# Designing a minibinder against an iron-molybdenum cofactor biosynthesis protein

A site that mixes charged side chains, exposed glycine backbone and hydrophobic groups poses a chemical problem: a binder has to cover the oily parts while making up for the water it strips from the polar ones. The target here, a dinitrogenase iron-molybdenum cofactor biosynthesis protein from Desulfovibrionaceae, presents such a site, built mostly from loops.

Target sequence: MQQRILIPILDNEIAPRFDLATDVLIISLVWVDGKIVDREDKVVVLDHPSPEAVCRLVIVHTVNTVICGGIEGEYYDFLVWKGAEVIDDVVGSTADAMSVLLAGELESGMILQRGDSW

Starting minibinder, 92 residues: ENIEVKIFKKIFKVVIKILKSKGVSAKIIKYLEANSKFGEEKLKKLSPKKAEELLKEFKESLDKAGGNPEKIIKVLIKFFRKLLRIPPKRKR

All structures and effects on binding described here are computational predictions, and none has been measured. Each mutant is made from the running best, which at first is the starting design.

1. The first mutant changes alanine 34 to phenylalanine in helix 2 of the binder. The starting design has no reliable placement on the target, so the alanine has no assignable contacts. Predicted affinity goes down, and Ala34 stays. The mutant cannot be placed either, which leaves the loss unexplained.

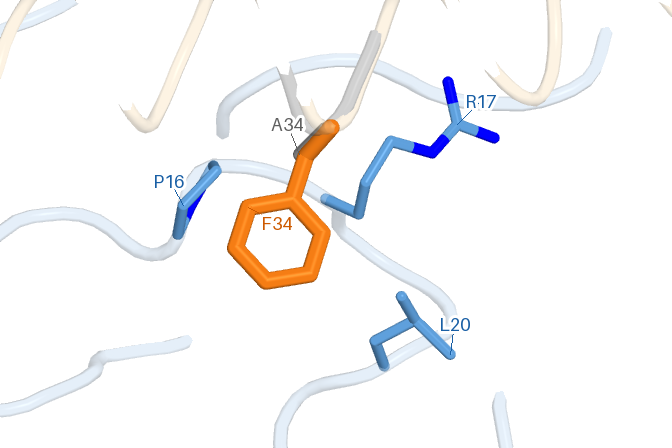
Alanine 34 to phenylalanine, with the old side chain in gray, the new one in orange, and target Pro16, Arg17 and Leu20 in blue. Dashes in these pictures mark polar contacts in a single prediction; the text follows the consensus of the predictions, so the two can differ.

2. This mutant changes lysine 27 to alanine, also in helix 2 and also without prior contacts to go on. The binder bearing it is predicted to stick better than the running best, and takes its place. The binder now adopts a defined pose, with Ala27 just grazing target Val91 and Gln113. So light a contact suggests that the benefit comes from removing a long, charged side chain.

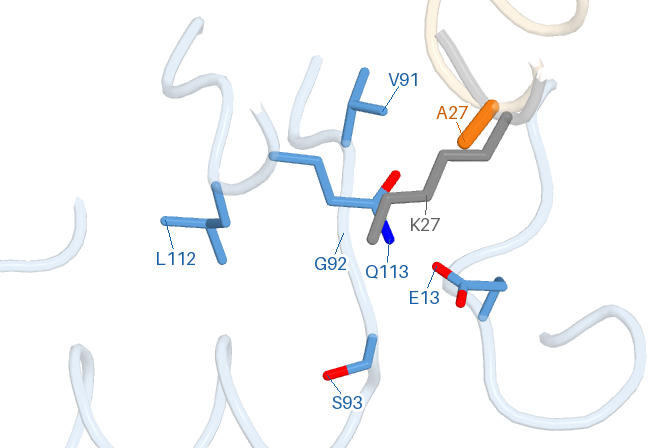
Lysine 27 to alanine, shown with target Val91, Leu112 and Gln113.

3. The replacement is arginine 81 to valine in helix 4. The arginine forms salt bridges with target Asp88 and Asp89 and rests against the latter. If this goes ahead, the running best is expected to be the better binder by far, so Arg81 stays. The mutant loses its defined pose, probably because a short, neutral side chain cannot pair with the aspartates.

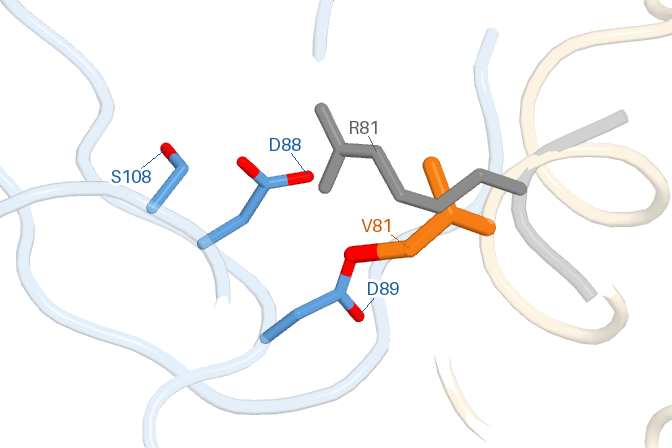
Arginine 81 to valine, beside target Asp88, Asp89 and Ser108.

4. This mutant combines isoleucine 28 to valine in helix 2 with glutamate 70 to lysine in helix 4. The isoleucine lies against target Ile111 and Trp118, while the glutamate touches Trp118 and pairs with target Arg114. Predicted affinity goes up, and both are carried forward. Val28 keeps the contact with Ile111, Lys70 keeps that with Trp118, and binder Leu84 now meets target Glu72. The salt bridge to Arg114 seems dispensable, but neither replacement can be credited separately.

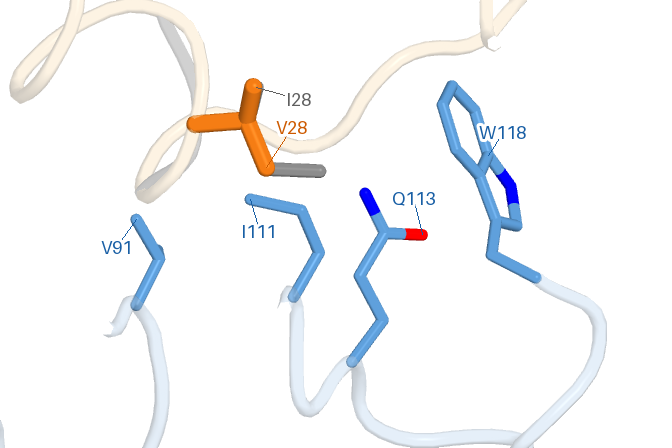
Isoleucine 28 to valine, with target Val91, Ile111, Gln113 and Trp118.

5. The replacements are lysine 42 to arginine in helix 2 and leucine 55 to isoleucine in helix 3. The lysine lies against target Glu72 in a salt bridge, and the leucine has no lasting target contact. The binder bearing both is predicted to stick better, and becomes the running best. Arg42 retains the bridge and Ile55 makes no steady contact either, so the contacts do not explain the gain.

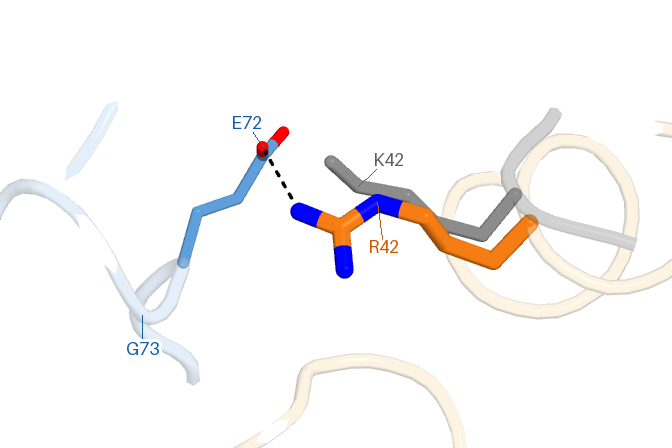
Lysine 42 to arginine, near target Glu72 and Gly73.

6. This mutant changes serine 25 to proline in a binder loop, where the serine only brushes target Trp118. If it goes ahead, the running best is expected to be roughly matched as a binder, and Ser25 is retained. The proline sits against target Gln113 and Trp118, a reminder that added contact need not improve a prediction.

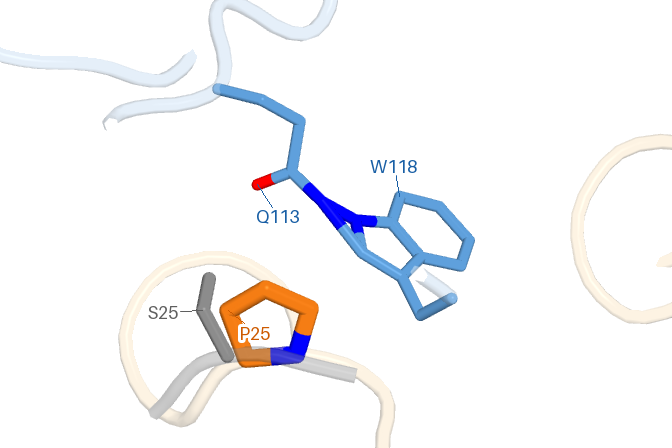
Serine 25 to proline, alongside target Gln113 and Trp118.

7. The replacement is tyrosine 31 to histidine in helix 2. The tyrosine covers target Gly69, Asp89 and Val91 and hydrogen-bonds to Asp89. Predicted affinity drops steeply, and Tyr31 stays. Histidine touches the same residues and binder Arg81 gains packing against Asp89, but the hydrogen bond is gone. The shorter side chain probably cannot put a donor where the tyrosine hydroxyl reaches.

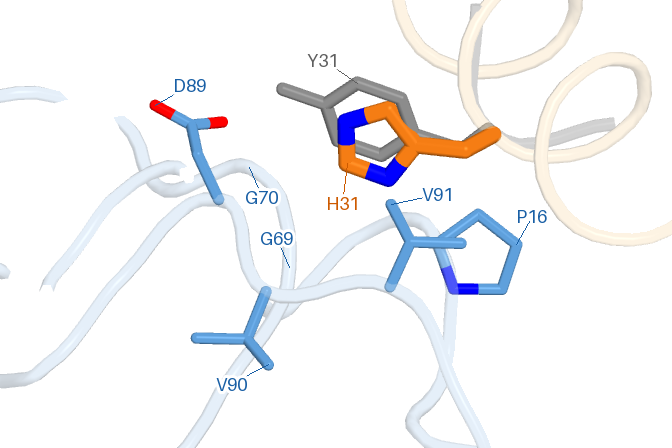
Tyrosine 31 to histidine, among target Pro16, Gly69, Asp89 and Val91.

8. Helix 4 receives arginine 81 to serine and leucine 84 to phenylalanine. The arginine bridges to target Asp88 and Asp89, and the leucine shares a backbone hydrogen bond with target Gly73. The binder bearing this pair is predicted to stick far worse than the running best, and is dropped. It has no dependable pose. Losing Arg81 could be enough, as in mutant 3, so the effect of the phenylalanine is unknown.

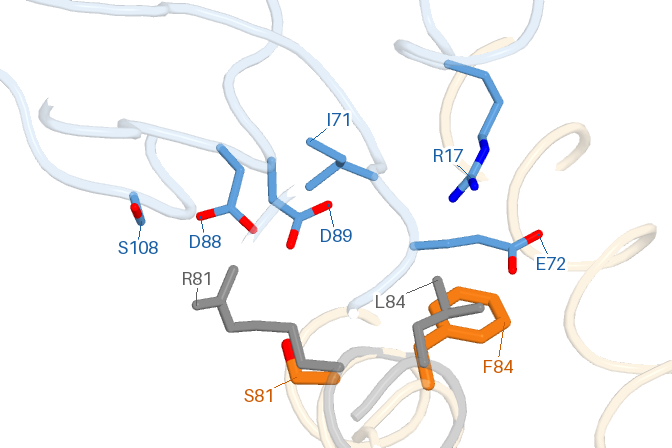
Arginine 81 to serine and leucine 84 to phenylalanine, overlaid on the earlier design's pose, with target Ile71, Glu72, Asp88 and Asp89.

9. This mutant changes phenylalanine 38 to glycine in helix 2, where the ring contacts target Arg17, Asp19, Leu20 and Glu72. If it goes ahead, the running best is expected to be outperformed as a binder, so Gly38 is adopted. The glycine hardly reaches Arg17. Binder Ala34 now rests on that arginine and hydrogen-bonds to it through its backbone, while binder Asn35 loses its own bond to it, and binder Arg81 settles against target Asp89. Removing the ring may let the helix seat better on this largely charged patch.

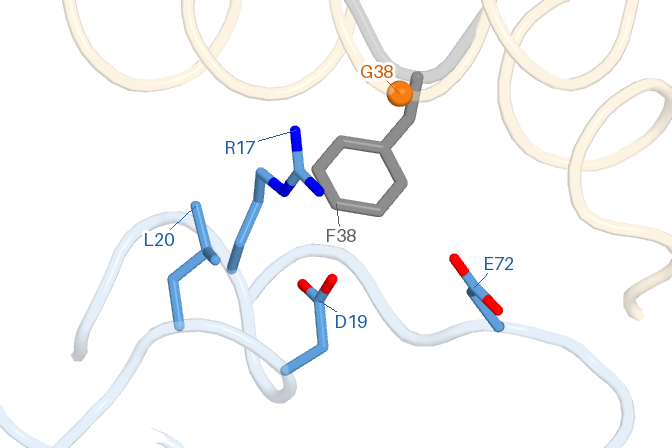
Phenylalanine 38 to glycine, with target Arg17, Asp19, Leu20 and Glu72.

10. The replacements are isoleucine 77 to arginine in helix 4 and arginine 85 to threonine in the following loop. The isoleucine leans on target Asp89, and Arg85 skims target Gly73. Predicted affinity falls sharply, and neither is kept. Thr85 still skims Gly73. Arg77 forms a salt bridge with Asp89, bonds to the target backbone there and at Gly109, and touches Gly109 and Ile111. Binder Glu41 and Leu84 also gain contacts, but binder Arg81 loses Asp89 and binder Ile73 leaves Ile111. The new arginine may displace Arg81, although the threonine could share the blame.

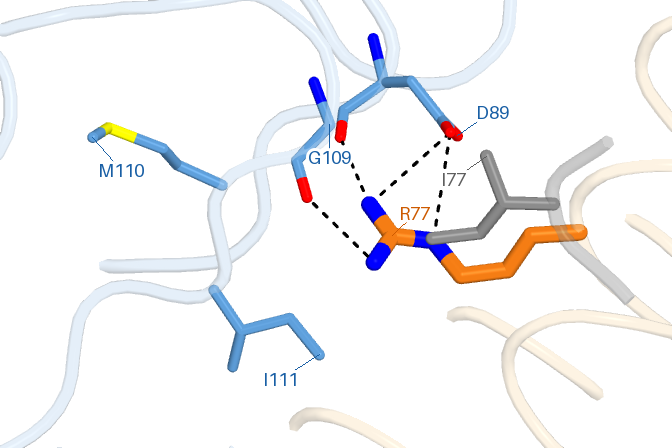
Isoleucine 77 to arginine, near target Asp89, Gly109 and Ile111.

11. This mutant returns arginine 42 to lysine and changes leucine 84 to arginine. Arg42 pairs with target Glu72, while the leucine touches Glu72 and bonds backbone to backbone with target Gly73. The binder bearing both is predicted to stick better, and becomes the running best. These contacts all survive. Arg84 adds a salt bridge to target Asp89, a hydrogen bond to the backbone of target Ile71 and packing against target Gly70, and binder Ile77 reaches target Gly109. Arginine's long, donor-rich side chain plausibly suits a spot lined by backbone and a carboxylate.

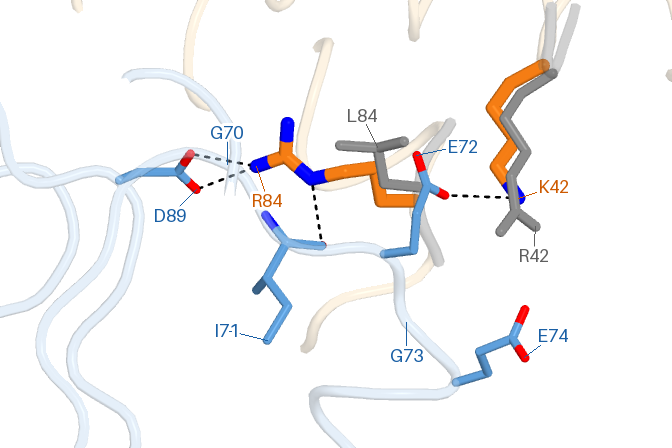
Leucine 84 to arginine and arginine 42 to lysine, with target Gly70, Ile71, Glu72, Gly73 and Asp89.

12. The sole replacement is arginine 84 to leucine, at the end of helix 4, where the arginine engages target Asp89 and the stretch from Gly70 to Gly73. If it goes ahead, the running best is expected to remain the better binder, so Arg84 stays. Leucine still lies along that stretch and bonds to Gly73, but lacks the Asp89 bridge and the Ile71 hydrogen bond. Binder Lys42 also loses its bridge to Glu72, while binder Arg85 picks up target Tyr76 and Asp88. This isolated reversal supports Arg84 as the source of the previous gain.

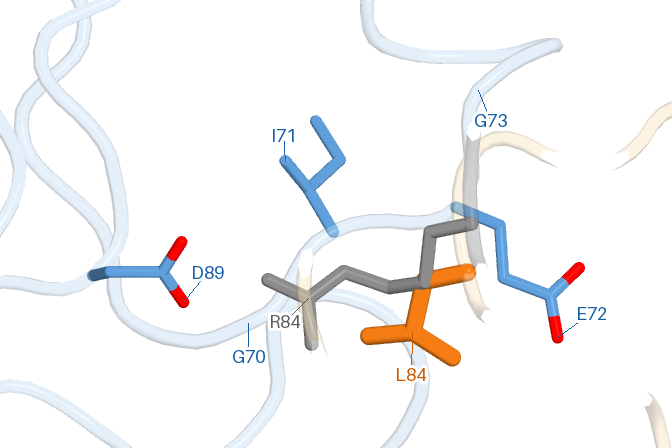
Arginine 84 to leucine, beside target Gly70 to Gly73 and Asp89.

13. This mutant pairs tyrosine 31 to histidine with arginine 81 to histidine. The tyrosine contacts target Pro16, Gly69 and Val91 and hydrogen-bonds to Asp89, and the arginine bridges to target Asp88 and Asp89. Predicted affinity is far down, and both are discarded. His31 keeps only Gly69 and Val91, and His81 scarcely reaches the aspartates. Being shorter and mostly neutral, histidine probably fills neither role, though the change at position 31 is already very costly alone.

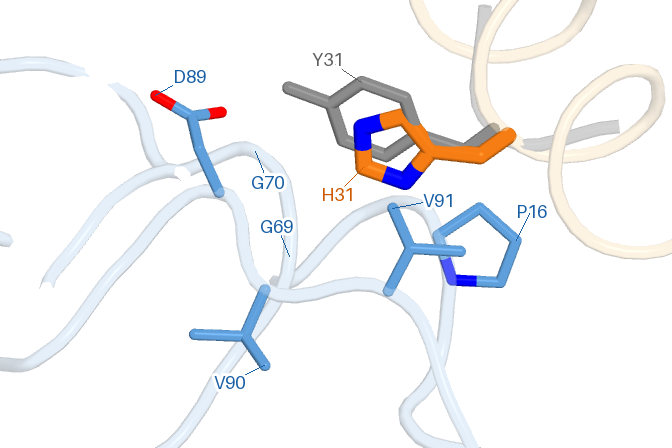
Tyrosine 31 to histidine, shown with target Pro16, Gly69, Asp89 and Val91.

14. The replacements are arginine 81 to histidine and arginine 84 to leucine. Both arginines pair with target Asp89, with Arg81 also reaching target Asp88 and Arg84 the target backbone at Ile71. The binder bearing these changes is predicted to stick far worse than the running best, and is set aside. His81 offers only a hydrogen bond to Asp89, and Leu84 behaves as in mutant 12. The larger loss here suggests that a hydrogen bond cannot stand in for the salt bridges of Arg81.

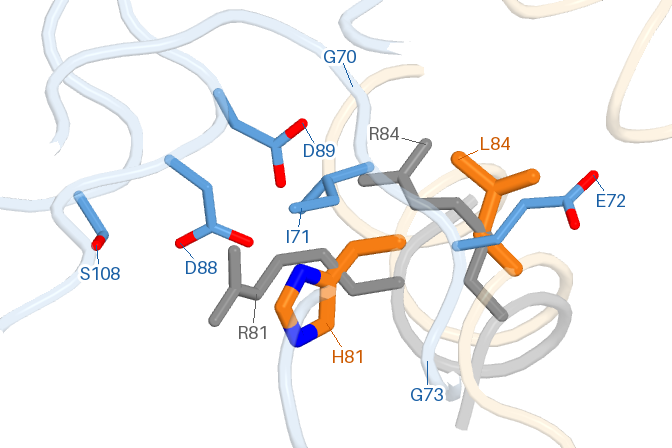
Arginine 84 to leucine and arginine 81 to histidine, with target Ile71, Glu72, Asp88 and Asp89.

15. This mutant changes isoleucine 73 to phenylalanine in helix 4 and lysine 89 to proline in the binder's tail. The isoleucine rests on target Ile111 and Trp118, and the lysine pairs with target Glu107 and bonds to the backbone of target Ser108. If both go ahead, the running best is expected to bind better, so neither is adopted. Phe73 adds target Val91, but Pro89 holds no stable contact, binder Ile86 and Pro87 leave target Tyr76, and binder Arg81 loses its packing against target Asp89. A loosened tail is a plausible cause, though the replacements are not tested apart.

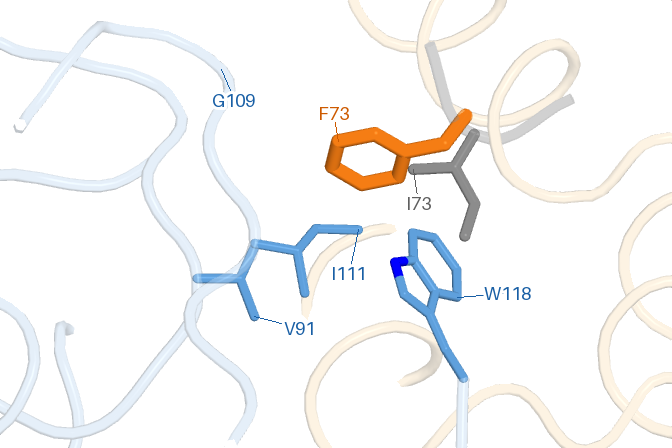
Isoleucine 73 to phenylalanine, among target Val91, Gly109, Ile111 and Trp118.

16. The replacements are valine 28 to isoleucine in helix 2 and arginine 92 to lysine at the binder's C-terminus. The valine lightly touches target Val91, Ile111 and Gln113, and the arginine grazes target Glu107. Predicted affinity goes down, and the running best stands. Ile28 presses against target Ile111, Gln113 and Trp118, while Lys92 finds no lasting partner. Binder Ile73, Ile77 and Pro87 lose target Ile111, Gly109 and Tyr76, respectively. The extra bulk at position 28 may nudge helix 4 aside, but the lysine could also contribute.

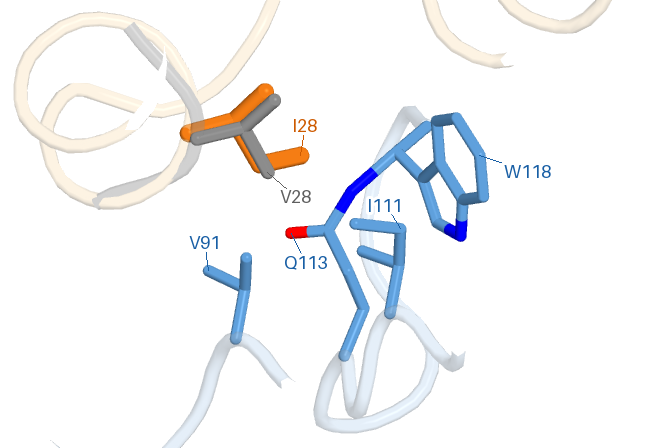
Valine 28 to isoleucine, near target Val91, Ile111, Gln113 and Trp118.

17. This mutant combines lysine 42 to glycine with arginine 84 to isoleucine. The lysine pairs with target Glu72, and the arginine engages target Asp89 and Gly70 to Gly73. The binder bearing both is predicted to stick far worse than the running best, and is not kept. Gly42 has no steady partner, and Ile84 retains only Glu72 and the Gly73 backbone bond. The binder's tail shifts, with Arg85 gaining contacts and Ile86, Pro87 and Lys89 losing some. Giving up the charges at both positions probably explains much of the drop.

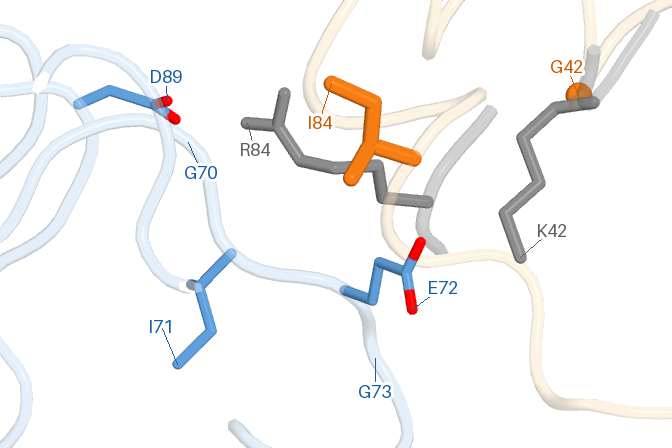
Arginine 84 to isoleucine and lysine 42 to glycine, with target Gly70 to Gly73 and Asp89.

The best design overall is mutant 11, which has a confidently modelled interface and is predicted to bind far better than the start. It carries Ala27, Val28, Gly38, Ile55, Lys70 and Arg84, with position 42 back at its original lysine.

Final sequence: ENIEVKIFKKIFKVVIKILKSKGVSAAVIKYLEANSKGGEEKLKKLSPKKAEELIKEFKESLDKAGGNPKKIIKVLIKFFRKLRRIPPKRKR

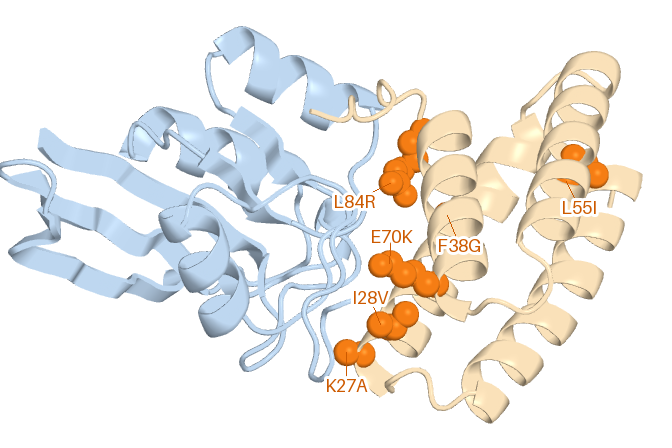
The final complex, with the target in pale blue, the binder in pale orange, and side chains that differ from the start as orange spheres.

The predictions favor a binder organized around target Asp89. They call for arginine at binder position 81 to pair with target Asp88 and Asp89, arginine at 84 to link Asp89 with the target backbone at Ile71, and tyrosine at 31 to hydrogen-bond to Asp89 while covering target Gly69 and Val91. With less direct support, they favor a positive side chain at 42 facing target Glu72, isoleucine at 73 against target Ile111 and Trp118, and isoleucine at 77 beside target Gly109. In the favored tail, Ile86 and Pro87 rest on target Tyr76 and Lys89 reaches target Glu107.

Small side chains fare better at binder positions 27 and 38, and possibly at 28 and 34. The predictions argue against shorter, uncharged residues at 81 or 84, histidine at 31 and, more tentatively, an arginine at 77 that competes for target Asp89. Extra contacts are best avoided when they come at the cost of the polar network around that aspartate.